# Mutations in a helical minibinder designed against the acyl carrier protein TtuC

The starting design was an 89-residue minibinder that lay with its second, third and fifth helices against a largely helical face of TtuC, an acyl carrier protein from Teredinibacter turnerae. All structures and binding outcomes described here were computed, not measured.

Target sequence: MTTVETLEPTITAEDVQQWLAEYIADVLEISESAIDFDTPFHQFGLDSSAVVGLVADLSEWSGVAIGIKSIRKNNSIHALSQFIAAK

Starting binder sequence: SDEVVERILKVIESGDREAIKRLHRNLEREKRRGAPYSGAMFYIIMLAYMYMGRIPKEKIRELLERAQNPELEEEVEAELDDIEDELMQ

Co-folded model of the target and the binder:
């Protein structure tokens, strides 16, 4: 078991996907099972105000500096999670 | 209107990060209930939150006043993108 070299948690795409699904489901008051990871955020019914709040909260949670422009380029759970995990 | 601009500025000037987040959530709720708030307004509030004290108060006011005009929203958002880029350097 190689524990020391991997001791710091690295945020995975799966971690980000779970966080986003929970966040969005809560904001929209729907079931997490209704969250499609490839649907653009605006098609879920997340308006720009909710998306802006999401970016700020995600930046704080992940510790990754995420600009609001990044959401426009990575506009789904799948795309955004891959973007963050690659940092 | 001037009322919402002053409300936002008062909270931002307090320097209380939790108060700014509460303000954002409250305004989101008001928008869902029909208040005519622009997306640019929320962008301004969250940049002020993320970069506490790094955007001058006079600039925040000017941006908020322009953000109330729908014809200026895209221009304001483009300016906010530039401000974000500068702050992230």
């Amino acid at each position: 078991m190689t524990t020391v070299e991997t001791l710091e948690p690295t945020i995975t795409a799966e971690d980000v996907q779970q966080w986003l699904a929970e966040y969005i489901a809560d904001v929209l008051e729907i079931s997490e099972s209704a969250i499609d990871f490839d649907t653009p955020f605006h098609q879920f019914g997340l308006d720009s105000s909710a998306v802006v709040g999401l970016v700020a909260d995600l930046s704080e949670w992940s510790g990754v500096a995420i600009g609001i422009k990044s959401i426009r380029k990575n506009n789904s759970i799948h795309a955004l999670s891959q973007f963050i995990a690659a940092k | 209107s001037d009322e919402v601009v002053e409300r936002i500025l008062k909270v931002i000037e307090s320097g209380d990060r939790e108060a700014i987040k509460r303000l954002h959530r409250n305004l989101e709720r008001e928008k869902r209930r029909g208040a005519p708030y622009s997306g640019a307004m929320f962008y301004i509030i969250m940049l002020a939150y993320m970069y506490m004290g790094r955007i001058p108060k006079e600039k925040i006011r000017e941006l908020l006043e322009r953000a109330q005009n729908p014809e200026l929203e895209e221009e304001v958002e483009a300016e906010l993108d530039d401000i974000e880029d500068e702050l992230m350097q």

Binder helix 3 formed the middle of the interface, where F42, Y43, M46 and M50 rested against target S49, I68, V52 and A56, respectively, and Y49 hydrogen-bonded to target E60. On helix 2, R17 and K21 paired with the acidic patch formed by target D57 and E60, while E28 reached target S49 and A50. Helix 5 ran along the target's loop from A65 to G67 and on toward its basic residues K69 and R72.

Each mutant was made from, and compared with, the best design at that point, termed the reference.

## 1. Positions 42, 47 and 84

Bearing F to V at position 42, L to A at position 47 and E to R at position 84, the binder was predicted to bind far less strongly. In the reference, binder F42 touched target S49, L47 had no consistent partner, and E84 hydrogen-bonded to the backbone of target I68 and K69. The mutant could not be placed reliably. Smaller side chains may have loosened helix 3, and arginine may have been repelled by target K69, but these effects could not be separated. The starting design remained the reference.

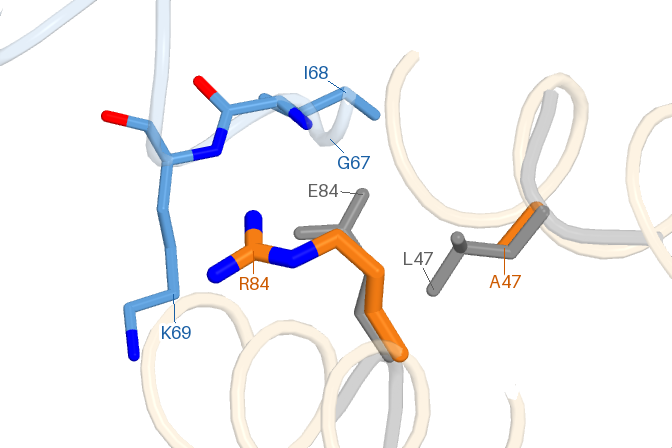
E to R at position 84 and L to A at position 47 are overlaid on the reference pose, with old side chains in gray, new ones in orange and target G67, I68 and K69 in blue. In every panel, a dashed line is a polar contact in that particular model; some don't hold up in repeat predictions, and the text doesn't count them.

## 2. Position 28

With E to P at position 28, predicted affinity for the target went down. Binder E28 had rested on target S49 and hydrogen-bonded to the backbone of target A50, whereas the mutant had no dependable binding mode. Proline lacks the amide hydrogen needed within a helix, so it may have distorted helix 2. The mutation was discarded.

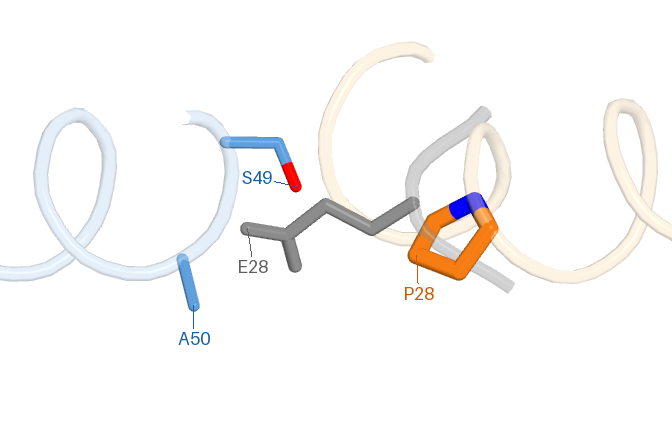
E to P at position 28 is overlaid on the reference pose beside target S49 and A50.

## 3. Position 47

Taken on its own, L to D at position 47 appeared to disfavor binding in the prediction. Binder L47 had no persistent target contact to lose, and the mutant's placement was uncertain, so contacts did not explain the result. A charge in place of leucine may have disturbed the packing around helix 3. Leucine was retained.

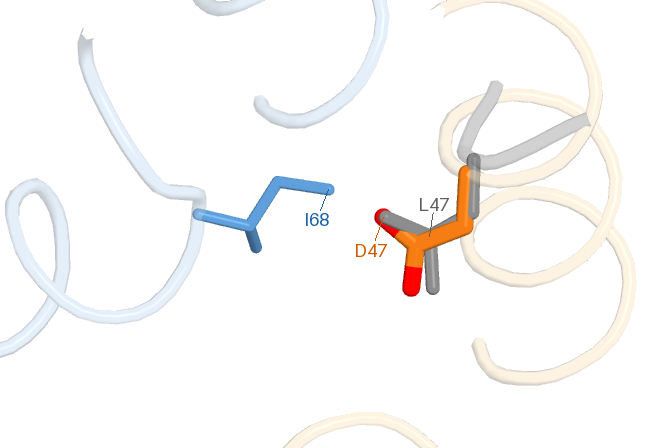
L to D at position 47 is overlaid on the reference pose near target I68.

## 4. Position 50

As long as M to E at position 50 was included, the binder was expected to underperform the reference. Binder M50 had lain against target A56, and no convincing complex emerged with glutamate. A carboxylate is plausibly a poor partner for an alanine methyl group, particularly near an acidic patch. The mutation was not kept.

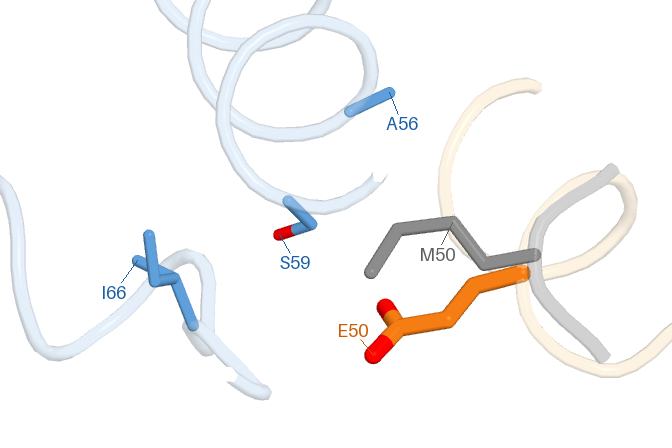
M to E at position 50 is overlaid on the reference pose with target A56, S59 and I66.

## 5. Positions 21, 84 and 85

Given K to L at position 21, E to L at position 84 and D to Q at position 85, affinity was predicted to decrease sharply. In the reference, binder K21 formed salt bridges with target D57 and E60, binder D85 paired with target K69, and binder E84 held the backbone of target I68 and K69. The mutant found no well-defined position. Removing complementary charges on both flanks may have cost the binder its orientation, although no single mutation could be blamed. None was carried forward.

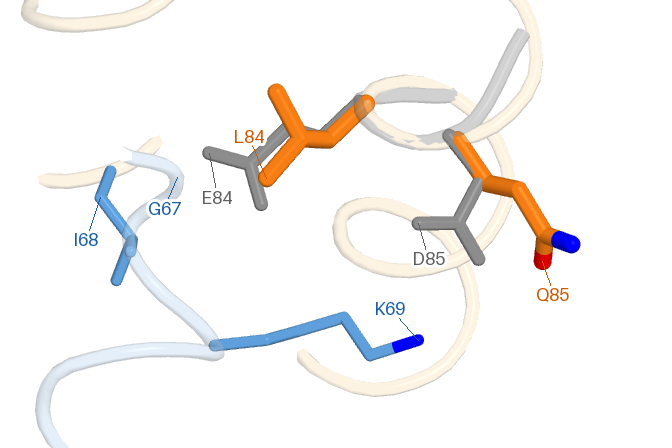
E to L at position 84 and D to Q at position 85 are overlaid on the reference pose near target G67, I68 and K69.

## 6. Position 84

Introduced alone into this binder, E to L at position 84 was a roughly neutral change for predicted binding. Leucine gave up the glutamate's backbone hydrogen bonds and settled against target V52 and I68 as the binder shifted. Binder Y43 gained contact with target S48 and V52, and binder M46 with target S49, while binder K21 lost its salt bridges and E28 its hydrogen bond.

New packing apparently offset the polar losses. The result also suggested that this leucine alone did not account for the large drop in mutant 5. The reference was unchanged.

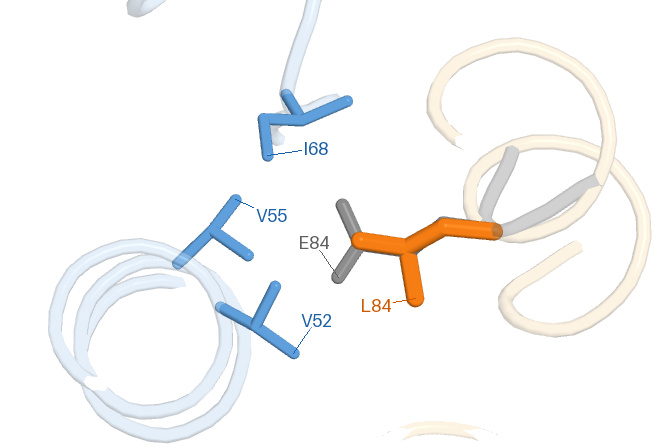
E to L at position 84 is shown with target V52, V55 and I68, the old binder overlaid on the new pose.

## 7. Position 28

Bearing E to I at position 28, the binder was predicted to bind with about the same strength. Isoleucine still touched target S49 but could not hydrogen-bond to the backbone of target A50. That bond therefore seemed dispensable, which supported helix distortion as the cost of proline in mutant 2. Glutamate stayed in the reference.

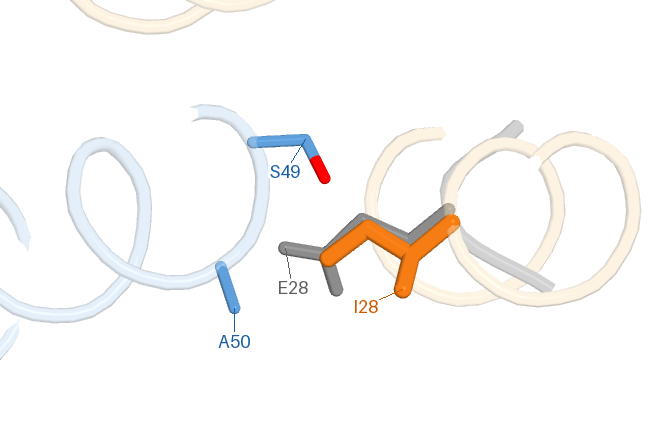
E to I at position 28 is shown beside target S49 and A50.

## 8. Position 21

With K to R at position 21, computed affinity went up. The lysine had paired with target D57 and E60, whereas arginine kept the D57 salt bridge and hydrogen-bonded to target Y23. Elsewhere, binder H24 gained a hydrogen bond to the backbone of target S49, and binder Y49 came against target A56. Arginine's longer reach and broad guanidinium group may have let it engage an acid and a neighboring polar residue together. This mutant became the reference.

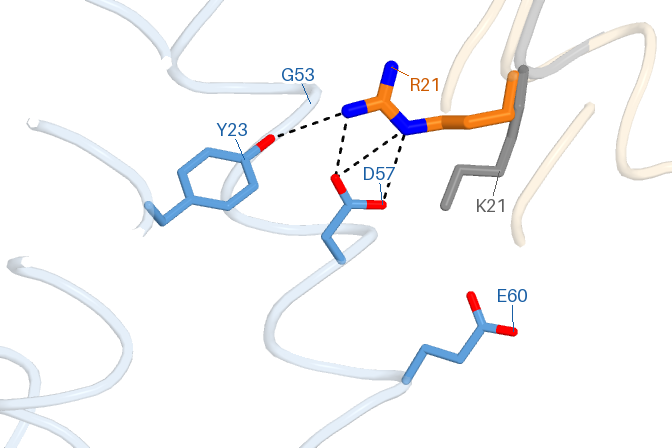
K to R at position 21 is shown with target Y23, G53, D57 and E60.

## 9. Position 88

Taken on its own, M to T at position 88 appeared to disfavor modelled binding strongly. Binder M88 had covered G67 in the target's loop, and the mutant could not be positioned with any certainty. A long, flexible methionine can lie over the backbone that glycine leaves exposed. Threonine was probably too short to do so and may also have frayed the end of helix 5. Methionine was retained.

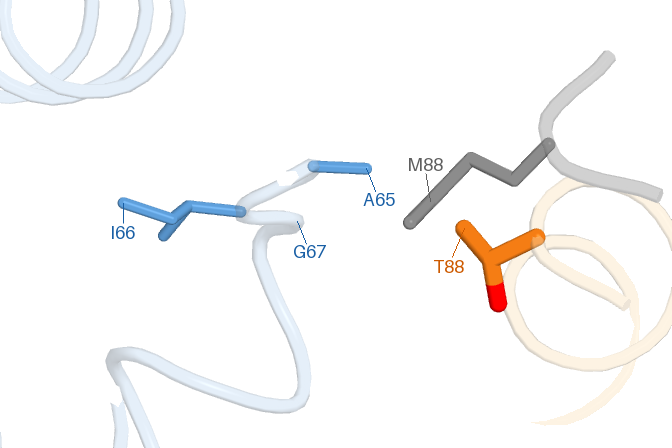
M to T at position 88 is shown beside target A65, I66 and G67.

## 10. Positions 28, 31 and 81

As long as it carried E to Y at position 28, K to R at position 31 and D to G at position 81, the binder was expected to fall far short of the reference. Binder E28 had sat on target A50, near the like charge of target D47, and binder K31 had only grazed target D47 to S49. Binder D81 had touched target K69 and formed a salt bridge with target R72.

No reliable complex was obtained for the mutant. Glycine removed the partner of target R72 and may have destabilized helix 5, but the bulkier residues on helix 2 could also have contributed. All three mutations were dropped.

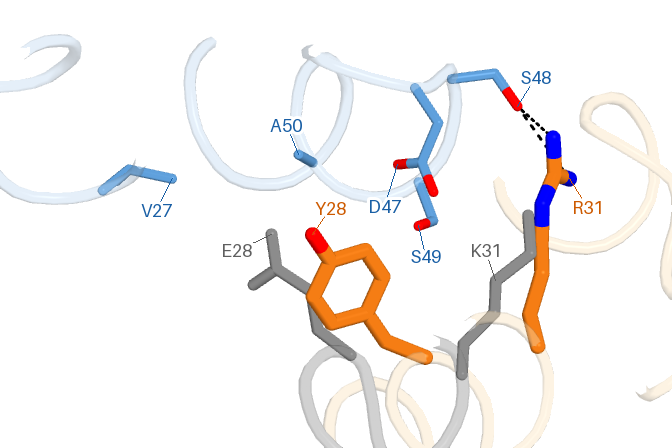
E to Y at position 28 and K to R at position 31 are shown with target V27, D47, S48, S49 and A50.

## 11. Position 39

Given G to H at position 39, affinity was predicted to increase. The glycine had scarcely reached target S48, whereas histidine both rested against that serine and hydrogen-bonded to it. The imidazole ring seemed to fill unused space at a polar edge of the site. The mutation joined R21 in the new reference.

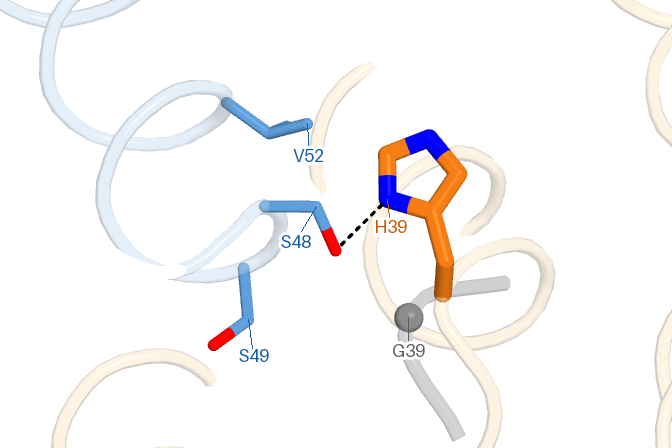
G to H at position 39 is shown with target S48, S49 and V52.

## 12. Position 46

Introduced into this binder, M to Y at position 46 improved predicted binding. Methionine had touched only target V52, while tyrosine spread across target V52, V55, A56 and I68. Binder Y49 also gained packing against target E60, although binder M50 left target I68. The broad aromatic ring probably covered this hydrophobic patch more completely than the slender methionine had. The mutation was carried forward.

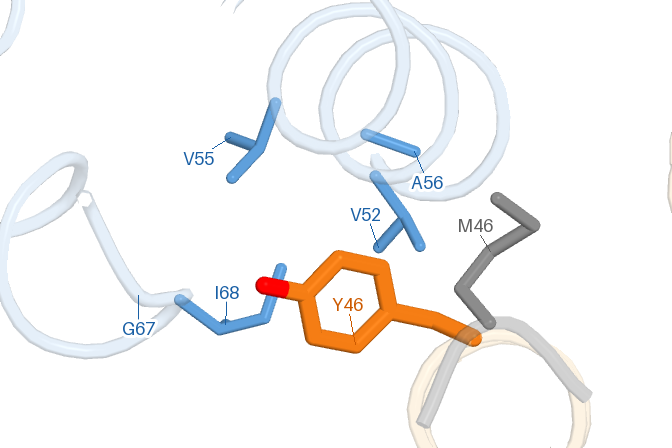
M to Y at position 46 is shown with target V52, V55, A56, G67 and I68.

## 13. Positions 5, 24 and 43

Bearing V to I at position 5, H to L at position 24 and Y to L at position 43, the binder was predicted to bind more strongly. Position 5, on helix 1, had no lasting target contact before or after, and position 43 stayed on target I68. Binder H24 had by then only brushed the target, whereas L24 sat against target V52 and G53. Binder R21 also lay down along target A56, D57 and E60, while binder Y49, M50 and M88 lost packing against target E60, A56 and A65, respectively.

Leucine at position 24 plausibly suited the shallow nonpolar surface beside the target glycine, but no mutant isolated its contribution. All three mutations entered the reference.

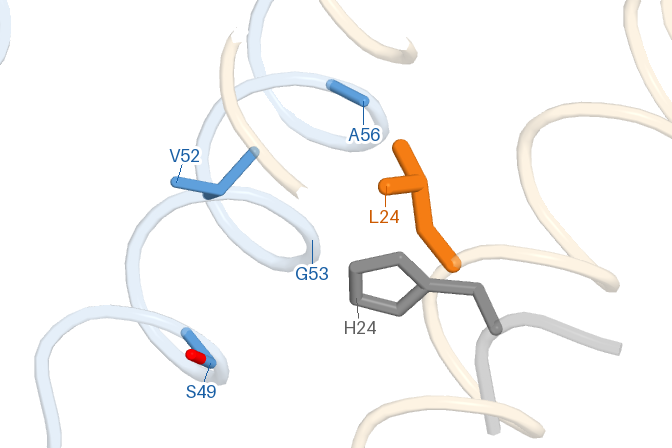
H to L at position 24 is shown with target S49, V52, G53 and A56.

## 14. Positions 28, 42 and 81

With E to R at position 28, F to N at position 42 and D to E at position 81, computed affinity held roughly steady. Binder R28 removed the like-charge pairing with target D47 and hydrogen-bonded to the backbone of target V27. Binder N42 kept the phenylalanine's contacts and added hydrogen bonds to target S48 and S49. Binder E81 retained the salt bridge with target R72 and also reached target I68.

Elsewhere, binder L27 met target S49, but binder K31 lost its hydrogen bond there. Binder R21 lost packing against target D57 and a salt bridge with target E60, which now lay near the like charge of binder E18. Gains and losses may have cancelled, and the reference was kept.

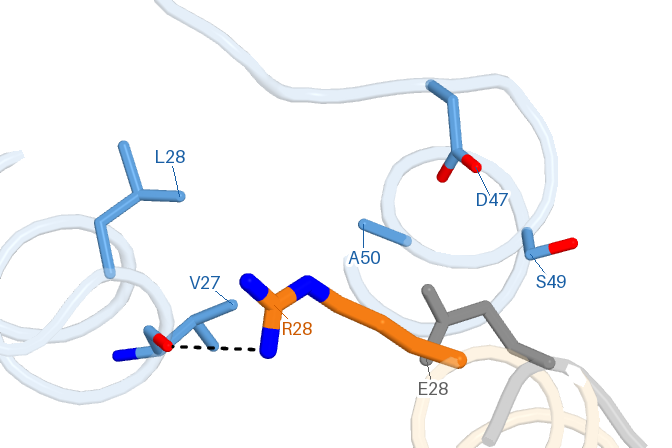
E to R at position 28 is shown with target V27, L28, D47, S49 and A50.

## 15. Position 49

Taken on its own, Y to A at position 49 appeared to disfavor binding in the model. The tyrosine had rested on target A56 and hydrogen-bonded to target E60, whereas alanine maintained no contact. Binder R17 also lost its salt bridge with target E60, and new contacts from binder M50 to target I66 and G67 evidently did not compensate. Tyrosine's ring and hydroxyl seemed well matched to this boundary between nonpolar and acidic surfaces, and it was retained.

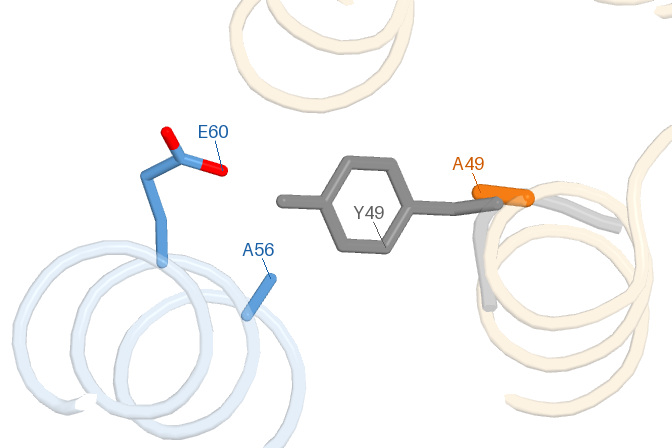
Y to A at position 49 is shown beside target A56 and E60.

## 16. Position 50

As long as M to Y at position 50 was included, the binder was expected to underperform the reference by a wide margin. Methionine had touched target A65, and tyrosine touched both A65 and I66, so the contacts did not explain the loss. Together with mutant 4, the result suggested that this position suited a flexible nonpolar side chain better than a charge or a rigid ring. The mutation was discarded.

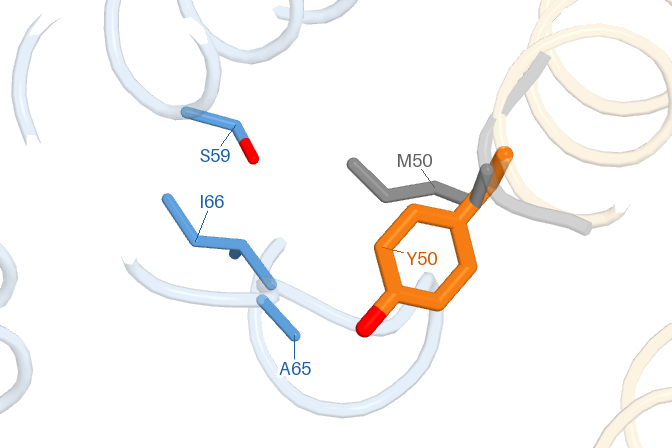
M to Y at position 50 is shown with target S59, A65 and I66.

## The resulting design

Mutant 13 was the best design overall and was predicted to bind far better than the starting design. It carried V to I at position 5, K to R at position 21, H to L at position 24, G to H at position 39, Y to L at position 43 and M to Y at position 46.

Final binder sequence: SDEVIERILKVIESGDREAIRRLLRNLEREKRRGAPYSHAMFLIIYLAYMYMGRIPKEKIRELLERAQNPELEEEVEAELDDIEDELMQ

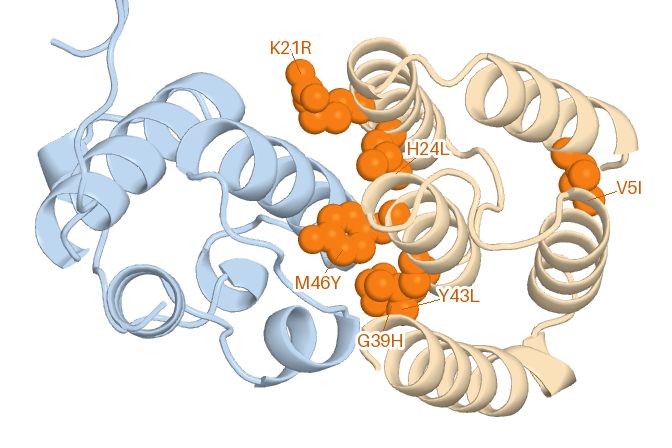
The final complex is shown with the target in pale blue, the binder in pale orange and the side chains that differ from the start as orange spheres.

## What the predictions favored against TtuC

At the center, the predictions favored broad coverage of target V52, V55, A56 and I68. Binder Y46 supplied this and, in the final complex, also reached target I71 and hydrogen-bonded to the backbone of target I66. Binder L24, L43 and L47 added nonpolar packing around it, although the first two were tested only as part of a group. Flexible methionines at binder positions 50 and 88 were preferred near the target's loop.

Around this center, the predictions favored polar complementarity. Arginine at binder position 21, accompanied by R17 and R25, faced target D57 and E60. Tyrosine at position 49 hydrogen-bonded to target E60, and histidine at position 39 to target S48. Acidic residues at binder positions 81 and 85 matched target R72 and K69, though neither was tested alone. Binder positions 28 and 84 were more permissive, accepting isoleucine and leucine, respectively.

The predictions disfavored proline at binder position 28, acidic residues at 47 or 50, tyrosine at 50, and short side chains at 49 or 88. They also disfavored combined mutations that stripped acidic residues from helix 5 while altering other parts of the interface.